Client: The target is a MarR family winged helix-turn-helix transcriptional regulator from Brevundimonas.

Target sequence: MRIAFVARAWITRANALFRGRGYTAAQRAHLYVLASKTKGLTQSELAAILRISEASLSRRIKLSIEEGLVSRHPLSGDGRANLIRLEPKGLDALNASDRVAREDRTRLLAGVTDEELAITAKVLKLLMDRVPQTPERPDA

Starting minibinder: MSPEEGEFMSFLYLEIYGEALVKQAFSLFKKGKSVDEVTRILRSEGYEISRSLVRKIKKAYLENGDDVDPIELYREVSADE

Structure prediction before any mutation:
Amino acid sequence: MRIAFVARAWITRANALFRGRGYTAAQRAHLYVLASKTKGLTQSELAAILRISEASLSRRIKLSIEEGLVSRHPLSGDGRANLIRLEPKGLDALNASDRVAREDRTRLLAGVTDEELAITAKVLKLLMDRVPQTPERPDA
Amino acid sequence: MSPEEGEFMSFLYLEIYGEALVKQAFSLFKKGKSVDEVTRILRSEGYEISRSLVRKIKKAYLENGDDVDPIELYREVSADE
Repeated sequence: MRIAFVARAWITRANALFRGRGYTAAQRAHLYVLASKTKGLTQSELAAILRISEASLSRRIKLSIEEGLVSRHPLSGDGRANLIRLEPKGLDALNASDRVAREDRTRLLAGVTDEELAITAKVLKLLMDRVPQTPERPDA
Repeated sequence: MSPEEGEFMSFLYLEIYGEALVKQAFSLFKKGKSVDEVTRILRSEGYEISRSLVRKIKKAYLENGDDVDPIELYREVSADE
């Protein structure tokens, strides 16, 4: 299976493209999602969309807060219902990276048809839904 | 896979998903399909979408034709869905 190899190689490539721009490829991911949710998302909702654990996300969100890219807003002051929102600096970082990342993605996908892209999206969706399910254990 | 790799792979999927969704919707609108027809077809292909989102895509298609970045459009129309 080469999916994990491709993922590791692509994040390395993306981080090289983003060097000196003030964010990482991983940070761009949660900025991208937050850009479509202007009222904000809880950390749990954001982690679910990104398909990662809340603990892993929490560390990266802390870094993004320290850098002024996102902010945390208590809904009721109880601390369990915090919204994460994209700040103007975070939107600027996302927009600056979009042009560079899009140009590179176009080169990487040169010759890929719209039909091939649709098939890829469908197969990835099926795998994303099925792989986290608990496998059936063989009987002894 | 590291948490950073997982987050990045989820982002790549979201971009591919959004691009594929918008391009397929545009193709169907170009063939004269209605919002209801496009919504049903895309749902049968596994997309998790609302009729309201499809209507926003149709509006963008009627205003701009194919001269639209499908990834940017998907982000805009999915905002606050």

Consultant: The complexes are computer models, so every binding outcome is a prediction, not a measurement.

Client: What does Phe8Val do in the binder's first helix, where Phe8 rests against target Trp10, Ile11, Ala14 and Ala25?

Consultant: Predicted affinity decreases sharply, and the mutant has no reliable pose. Valine is probably too short to cover this hydrophobic patch.

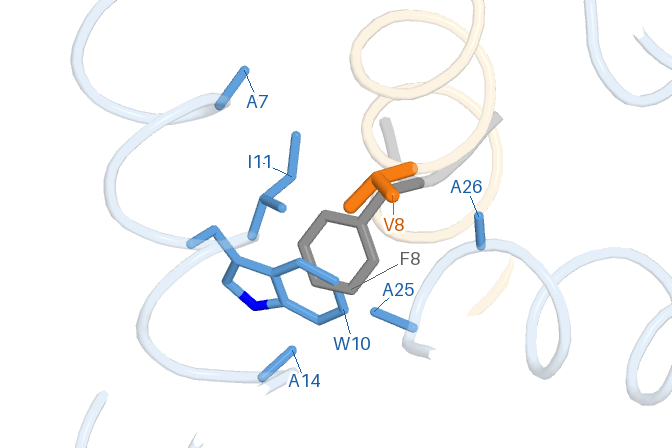
Phe8Val near target Trp10, Ile11, Ala14 and Ala25, with the old side chain gray, the new one orange and target residues blue. The close-ups each come from a single predicted structure, whose polar contacts are dashed; the text counts only contacts that most of the models share.

Client: And Leu14Phe? Binder Leu14 only grazes target Tyr32, Val33 and Ile49.

Consultant: There is a large decrease in predicted affinity, with no dependable placement. Light contact need not mean spare room, and the rigid ring may crowd its neighbors.

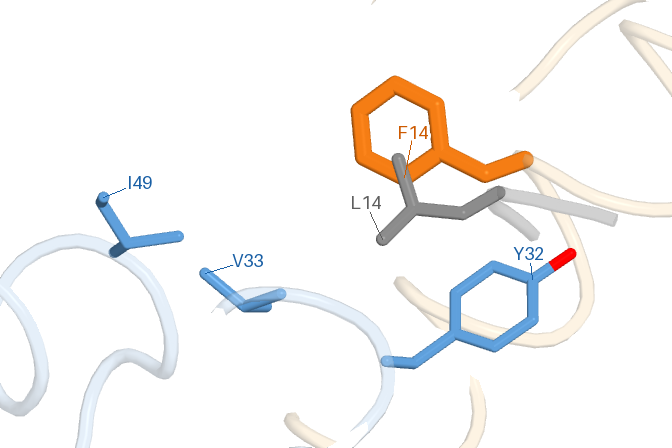
Leu14Phe beside target Tyr32, Val33 and Ile49.

Client: What about Glu7Val+Phe8Tyr? Phe8 covers that hydrophobic patch, while binder Glu7 lies against target Ala26, Ala29, Leu50 and Ile52, hydrogen-bonds to His30 and forms a salt bridge with Arg60.

Consultant: Predicted affinity is essentially unchanged, so the parent sequence stays. Val7 keeps only target Ala29 and Leu50, but binder Glu4 takes over the Arg60 bridge. Tyr8 leaves target Trp10 and reaches Phe18 and Tyr32. Gains and losses may cancel.

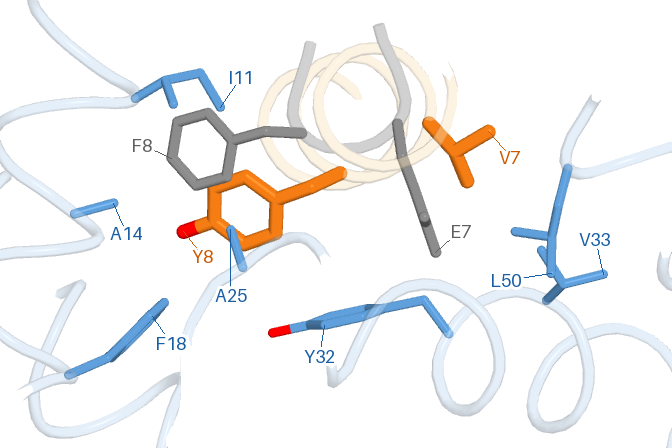
Glu7Val+Phe8Tyr among target Ile11, Ala14, Phe18, Ala25, Tyr32 and Leu50.

Client: How does Glu5Asp fare? Binder Glu5 leans on target Arg8.

Consultant: Predicted affinity decreases, and the pose becomes uncertain. Aspartate keeps the charge, but its shorter reach or weaker preference for helices could matter.

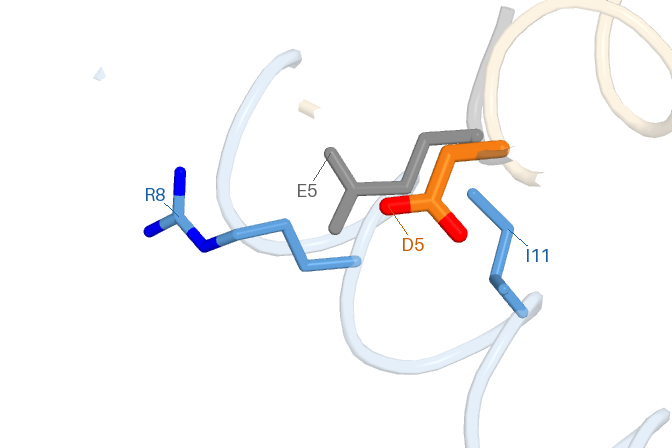
Glu5Asp near target Arg8 and Ile11.

Client: Next is Ile16Lys. Binder Ile16 sits against target Leu117 and Ala121.

Consultant: The mutant shows a steep decrease in predicted affinity and no trustworthy pose. Burying a charge against these nonpolar residues is probably costly.

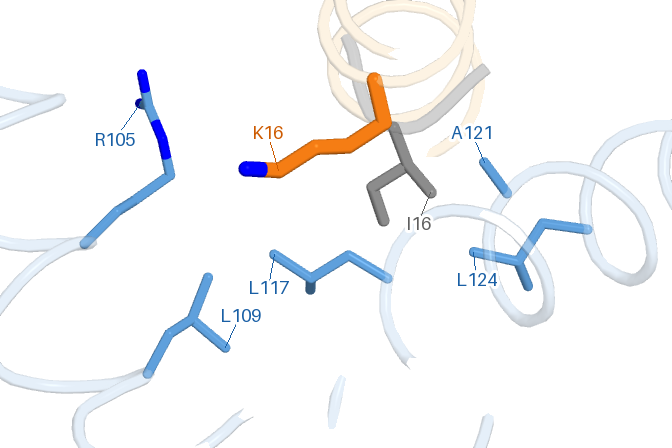
Ile16Lys with target Arg105, Leu109, Leu117, Ala121 and Leu124.

Client: What happens with Glu4Asn+Lys23Arg+Ile71Gln? Binder Glu4 touches target Ala26, Lys23 pairs with target Asp114, and Ile71, in the fourth helix, meets target Arg102.

Consultant: Predicted affinity increases, and this becomes the parent sequence. The binder shifts position, and Asn4 has no lasting contact. Arg23 keeps the Asp114 bridge, touches target Leu117 and hydrogen-bonds to the backbone of target Val112. Gln71 hydrogen-bonds to target Tyr32 and lies against Arg105. The added bonds plausibly help, though no single swap can take the credit.

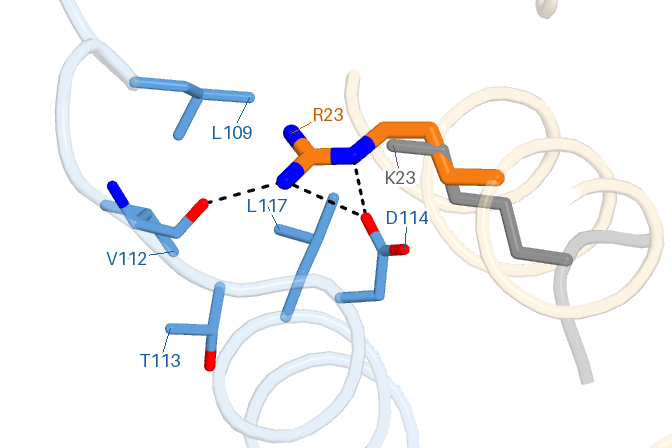
Lys23Arg beside target Val112, Asp114 and Leu117.

Client: And Glu19Gln+Asp69Tyr? Both binder acids form salt bridges with target Arg105. Glu19 also touches target Leu117, and Asp69, in a loop, touches target Arg102.

Consultant: Here predicted affinity decreases. Gln19 rests on target Arg105, Leu109 and Leu117, while Tyr69 hydrogen-bonds to target Arg28 and Arg105 and spreads over Asp98, Ala101 and Arg102. These neutral contacts apparently cannot replace charge pairing on such an arginine-rich surface.

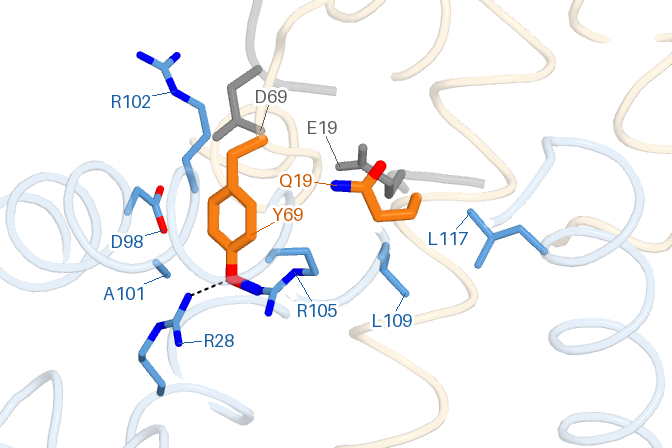
Glu19Gln+Asp69Tyr around target Arg28, Arg102, Arg105 and Leu117.

Client: What of Glu5Ala+Leu14Phe+Ala20Leu? Binder Glu5 now skims target Ala4, Leu14 meets target Val33, and Ala20 meets target Leu117.

Consultant: Predicted affinity decreases greatly, leaving no credible pose. Leu14Phe is a suspect, since it was damaging alone, but the other swaps may contribute.

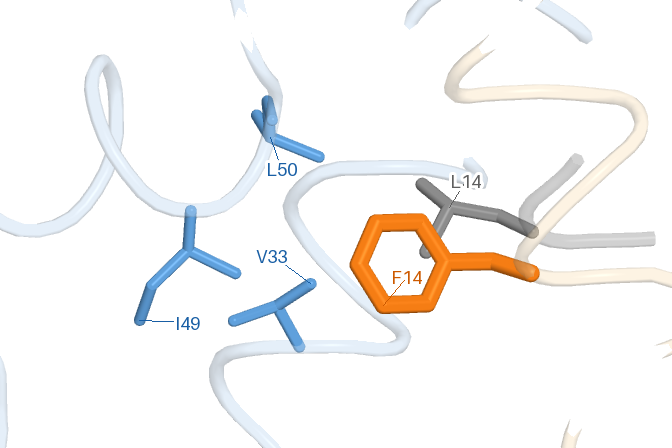
Leu14Phe near target Val33, Ile49 and Leu50.

Client: How about Glu19Asp, at the binder glutamate that pairs with target Arg105 and touches Leu117?

Consultant: A decrease in predicted affinity follows. Asp19 retains both contacts, so they don't explain it. Elsewhere, binder Ser10 loses its hydrogen bond to the backbone of target Ile49, perhaps because the shorter acid nudges the helix.

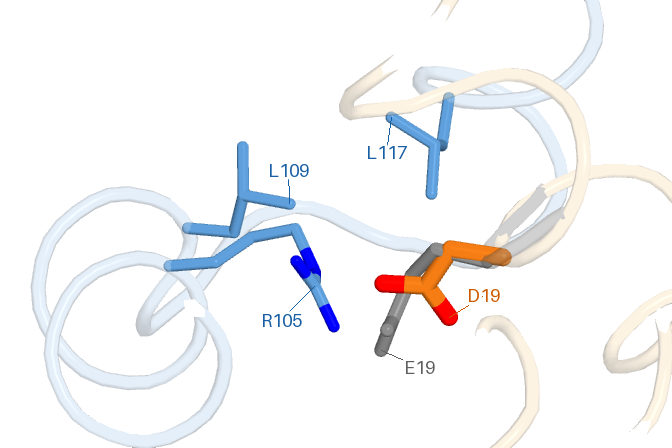
Glu19Asp with target Arg105, Leu109 and Leu117.

Client: And Met9Ala? Binder Met9 nestles against target Ile3, Leu124 and Met128.

Consultant: Predicted affinity decreases. Ala9 just brushes target Met128, and binder Phe11 loses target Ala14 and Ala25. Methionine's long, flexible chain probably fills a hydrophobic space and steadies the helix.

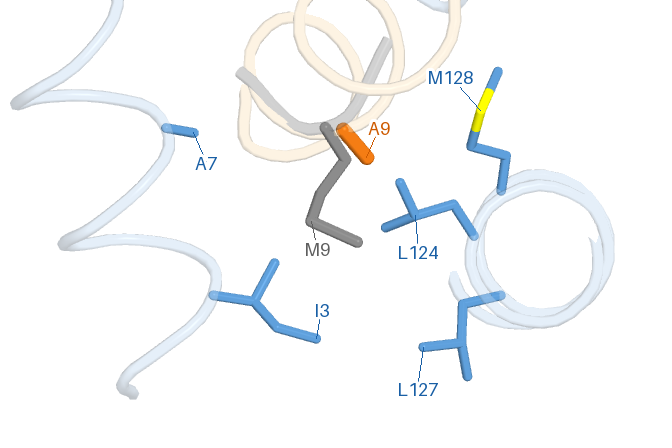
Met9Ala near target Ile3, Leu124 and Met128.

Client: What does Phe11Tyr+Ala79Lys do? Binder Phe11 now covers target Trp10, Ile11, Ala14 and Ala25, and Ala79, in the final loop, lightly touches target Ala35 and Ser36.

Consultant: This mutant increases predicted affinity and becomes the parent sequence. Tyr11 keeps the ring's contacts and adds target Ala29, while Lys79 reaches target Thr38. Either longer side chain could be improving the fit.

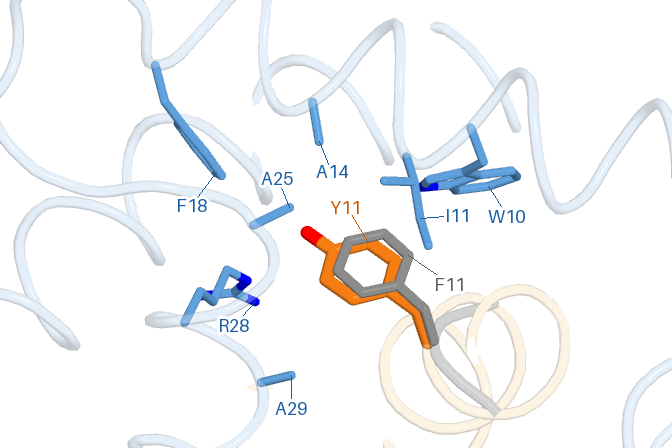
Phe11Tyr among target Trp10, Ile11, Ala14, Ala25 and Ala29.

Client: Then Tyr11Phe+Leu12Gln+Gln71Ile? Binder Tyr11 holds that patch, Leu12 contacts target Ala7, Trp10 and Leu124, and Gln71 bonds to target Tyr32 and touches Arg105.

Consultant: Predicted affinity decreases heavily, and the placement is unreliable. Two swaps restore residues that earlier designs tolerated, which casts suspicion on the polar Gln12 in a hydrophobic site. The reversions could add to the cost.

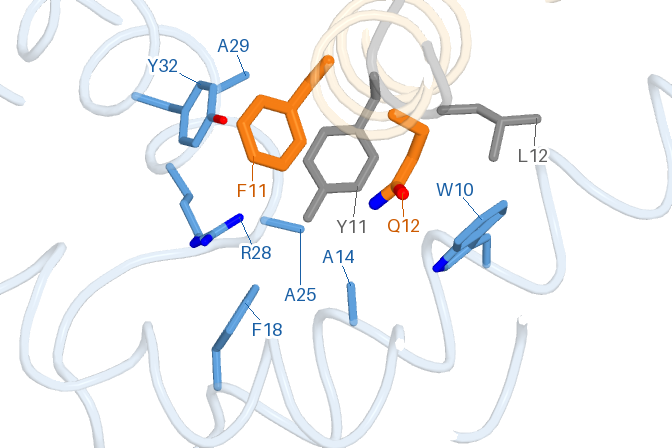
Tyr11Phe+Leu12Gln near target Trp10, Ala14, Ala25 and Ala29.

Client: What about Gly6Leu+Glu45Trp+Glu81Asp? All three binder residues make only glancing contact: Gly6 with target Leu50 and Arg51, Glu45 in the second helix with Lys122, and the terminal Glu81 with Lys37.

Consultant: The decrease in predicted affinity is large, and no convincing pose emerges. Added bulk at position 6 or 45 might obstruct docking, but this mutant cannot separate the swaps.

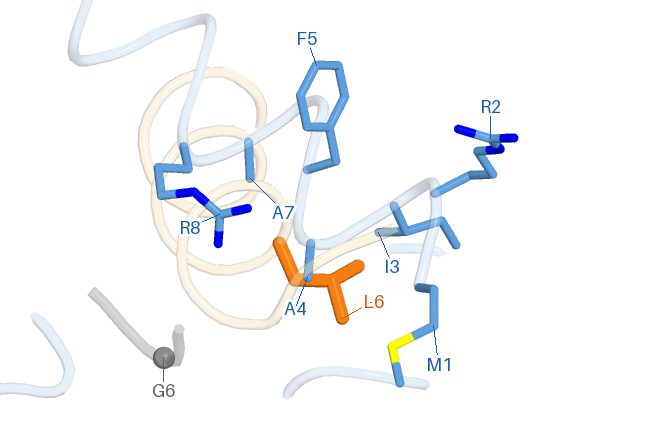
Gly6Leu overlaid on the parent's pose, near target Ile3, Ala4, Ala7 and Arg8.

Client: And Tyr47Phe? Binder Tyr47 sits in a loop, against target Ala118.

Consultant: Predicted affinity increases, making this the parent sequence. Phe47 touches the same alanine, so the contacts offer no clear explanation. A ring without a hydroxyl may simply suit that nonpolar spot better.

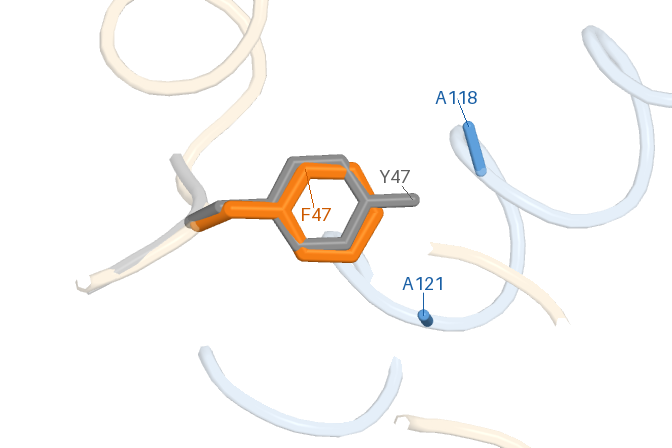
Tyr47Phe beside target Ala118 and Ala121.

Client: How does Glu7Phe+Tyr13Phe+Arg23Tyr fare? Binder Glu7 pairs with target Arg60, touches Ile52 and bonds backbone to backbone with Arg51. Tyr13 lies on target Ala121, Lys125 and Met128, and Arg23 engages target Val112, Asp114 and Leu117.

Consultant: Predicted affinity decreases. Phe7 keeps the backbone bond and gains hydrophobic neighbors, including target Ile11, Ala29 and Leu50. Phe13 trades target Ala121 for Leu124, and Tyr23 merely rests on target Asp114. Losing the salt bridges at positions 7 and 23 and the Val112 bond likely outweighs the extra packing.

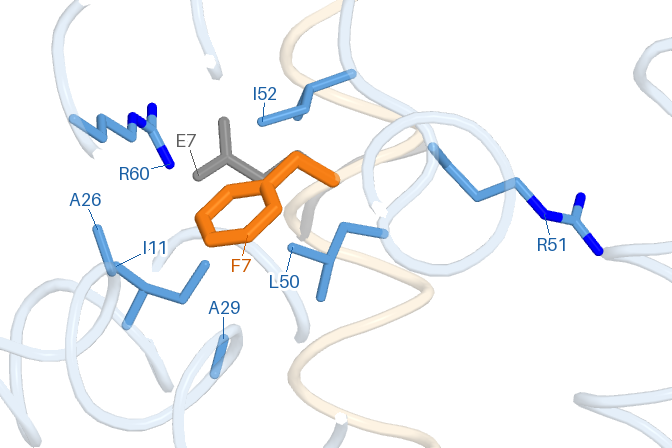
Glu7Phe among target Ile11, Ala29, Leu50, Arg51, Ile52 and Arg60.

Client: What about Arg23Ser, at that same binder arginine, which pairs with target Asp114, bonds to Val112 and touches Leu117?

Consultant: On its own, it decreases predicted affinity sharply and leaves the pose in doubt. Serine has neither charge nor reach, which suggests this site needs a long, basic side chain.

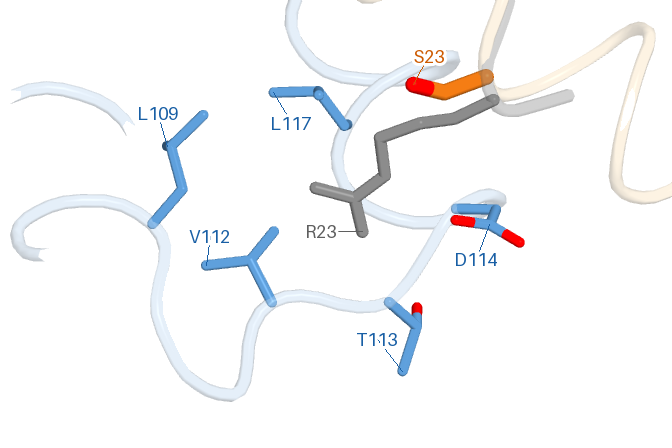
Arg23Ser overlaid on the parent's pose, near target Val112, Asp114 and Leu117.

Client: And Gly6Leu alone? Binder Gly6 scarcely meets target Leu50 and Arg51.

Consultant: Predicted affinity decreases steeply, without a dependable pose. This swap could therefore account for the earlier triple mutant's result. Glycine probably allows a close approach that leucine blocks.

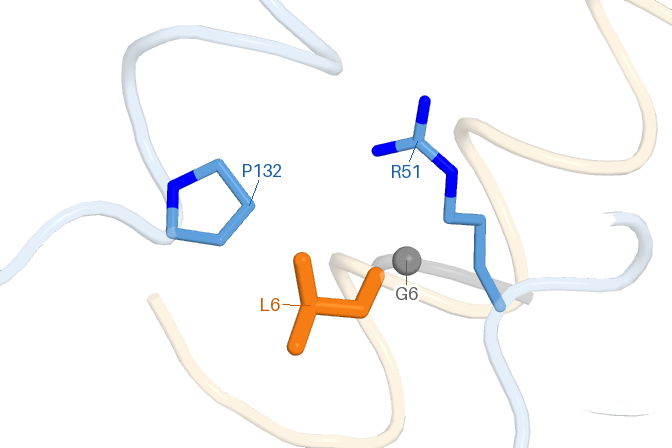
Gly6Leu overlaid on the parent's pose, with target Arg51 and Pro132.

Client: What happens with Tyr13Trp+Glu15Gln+Ala20Trp? Binder Tyr13 lies on target Ala121, Lys125 and Met128, Glu15 bridges target Arg28 and Arg105, and Ala20 touches target Leu117.

Consultant: A large decrease in predicted affinity results, with no reliable placement. The tryptophans may be too bulky, and glutamine cannot form Glu15's salt bridges. Their separate effects are unknown.

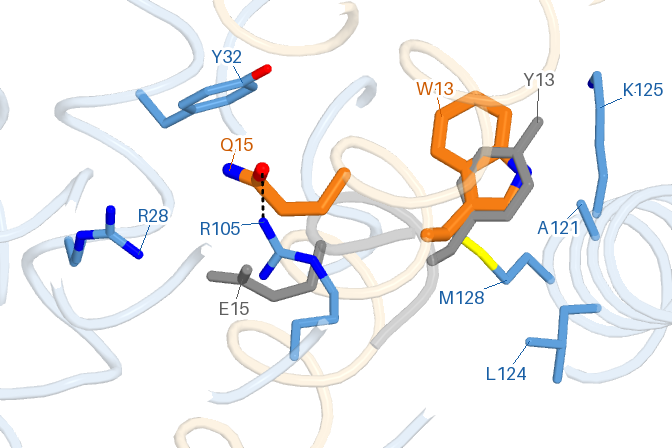
Tyr13Trp+Glu15Gln with target Arg28, Arg105, Ala121, Lys125 and Met128.

Client: Which design is best overall?

Consultant: The one carrying Glu4Asn+Phe11Tyr+Lys23Arg+Tyr47Phe+Ile71Gln+Ala79Lys. Its modeled interface is confident, and its predicted affinity is far above the starting design's.

Final sequence: MSPNEGEFMSYLYLEIYGEALVRQAFSLFKKGKSVDEVTRILRSEGFEISRSLVRKIKKAYLENGDDVDPQELYREVSKDE

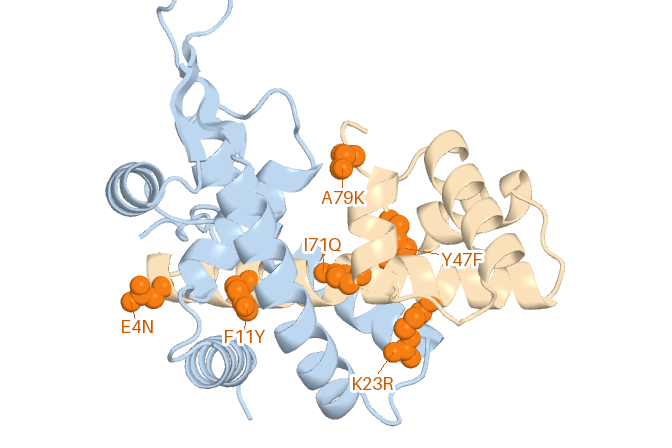
The whole final complex, with the target pale blue, the binder pale orange and side chains that differ from the start as orange spheres.

Client: So what does this target want from a binder?

Consultant: The predictions favor a first helix with a well-fitted hydrophobic face. Binder Phe8, Tyr11 and Leu12 cover the region around target Ala7, Trp10 and Ile11. Met9 and Tyr13 meet target Met128 and its neighbors, and Ile16 meets target Trp10 and Leu117. Beside that helix, phenylalanine is preferred to tyrosine at binder position 47, against target Ala118.

They also favor complementary charges around this face: binder Glu15, Glu19 and Asp69 toward target Arg105, Glu15 also toward Arg28, and Arg23 toward Asp114. Binder Glu7 pairs with target Arg60, though it seemed replaceable in the starting pose. Further along, binder Gln71 bonds to target Tyr32, Arg75 pairs with Asp98, and Lys79 and Asp80 hold Ser36 and Thr38. Support for several of these comes only from combined swaps or modeled contacts.

The predictions argue against bulk at binder positions 6 and 14, and possibly 20, against small replacements for Phe8, Met9 or Arg23, and against shortening Glu5 or Glu19 to aspartate. They also disfavor charge at position 16, probably polarity at 12, and neutralizing the acids that face target Arg105.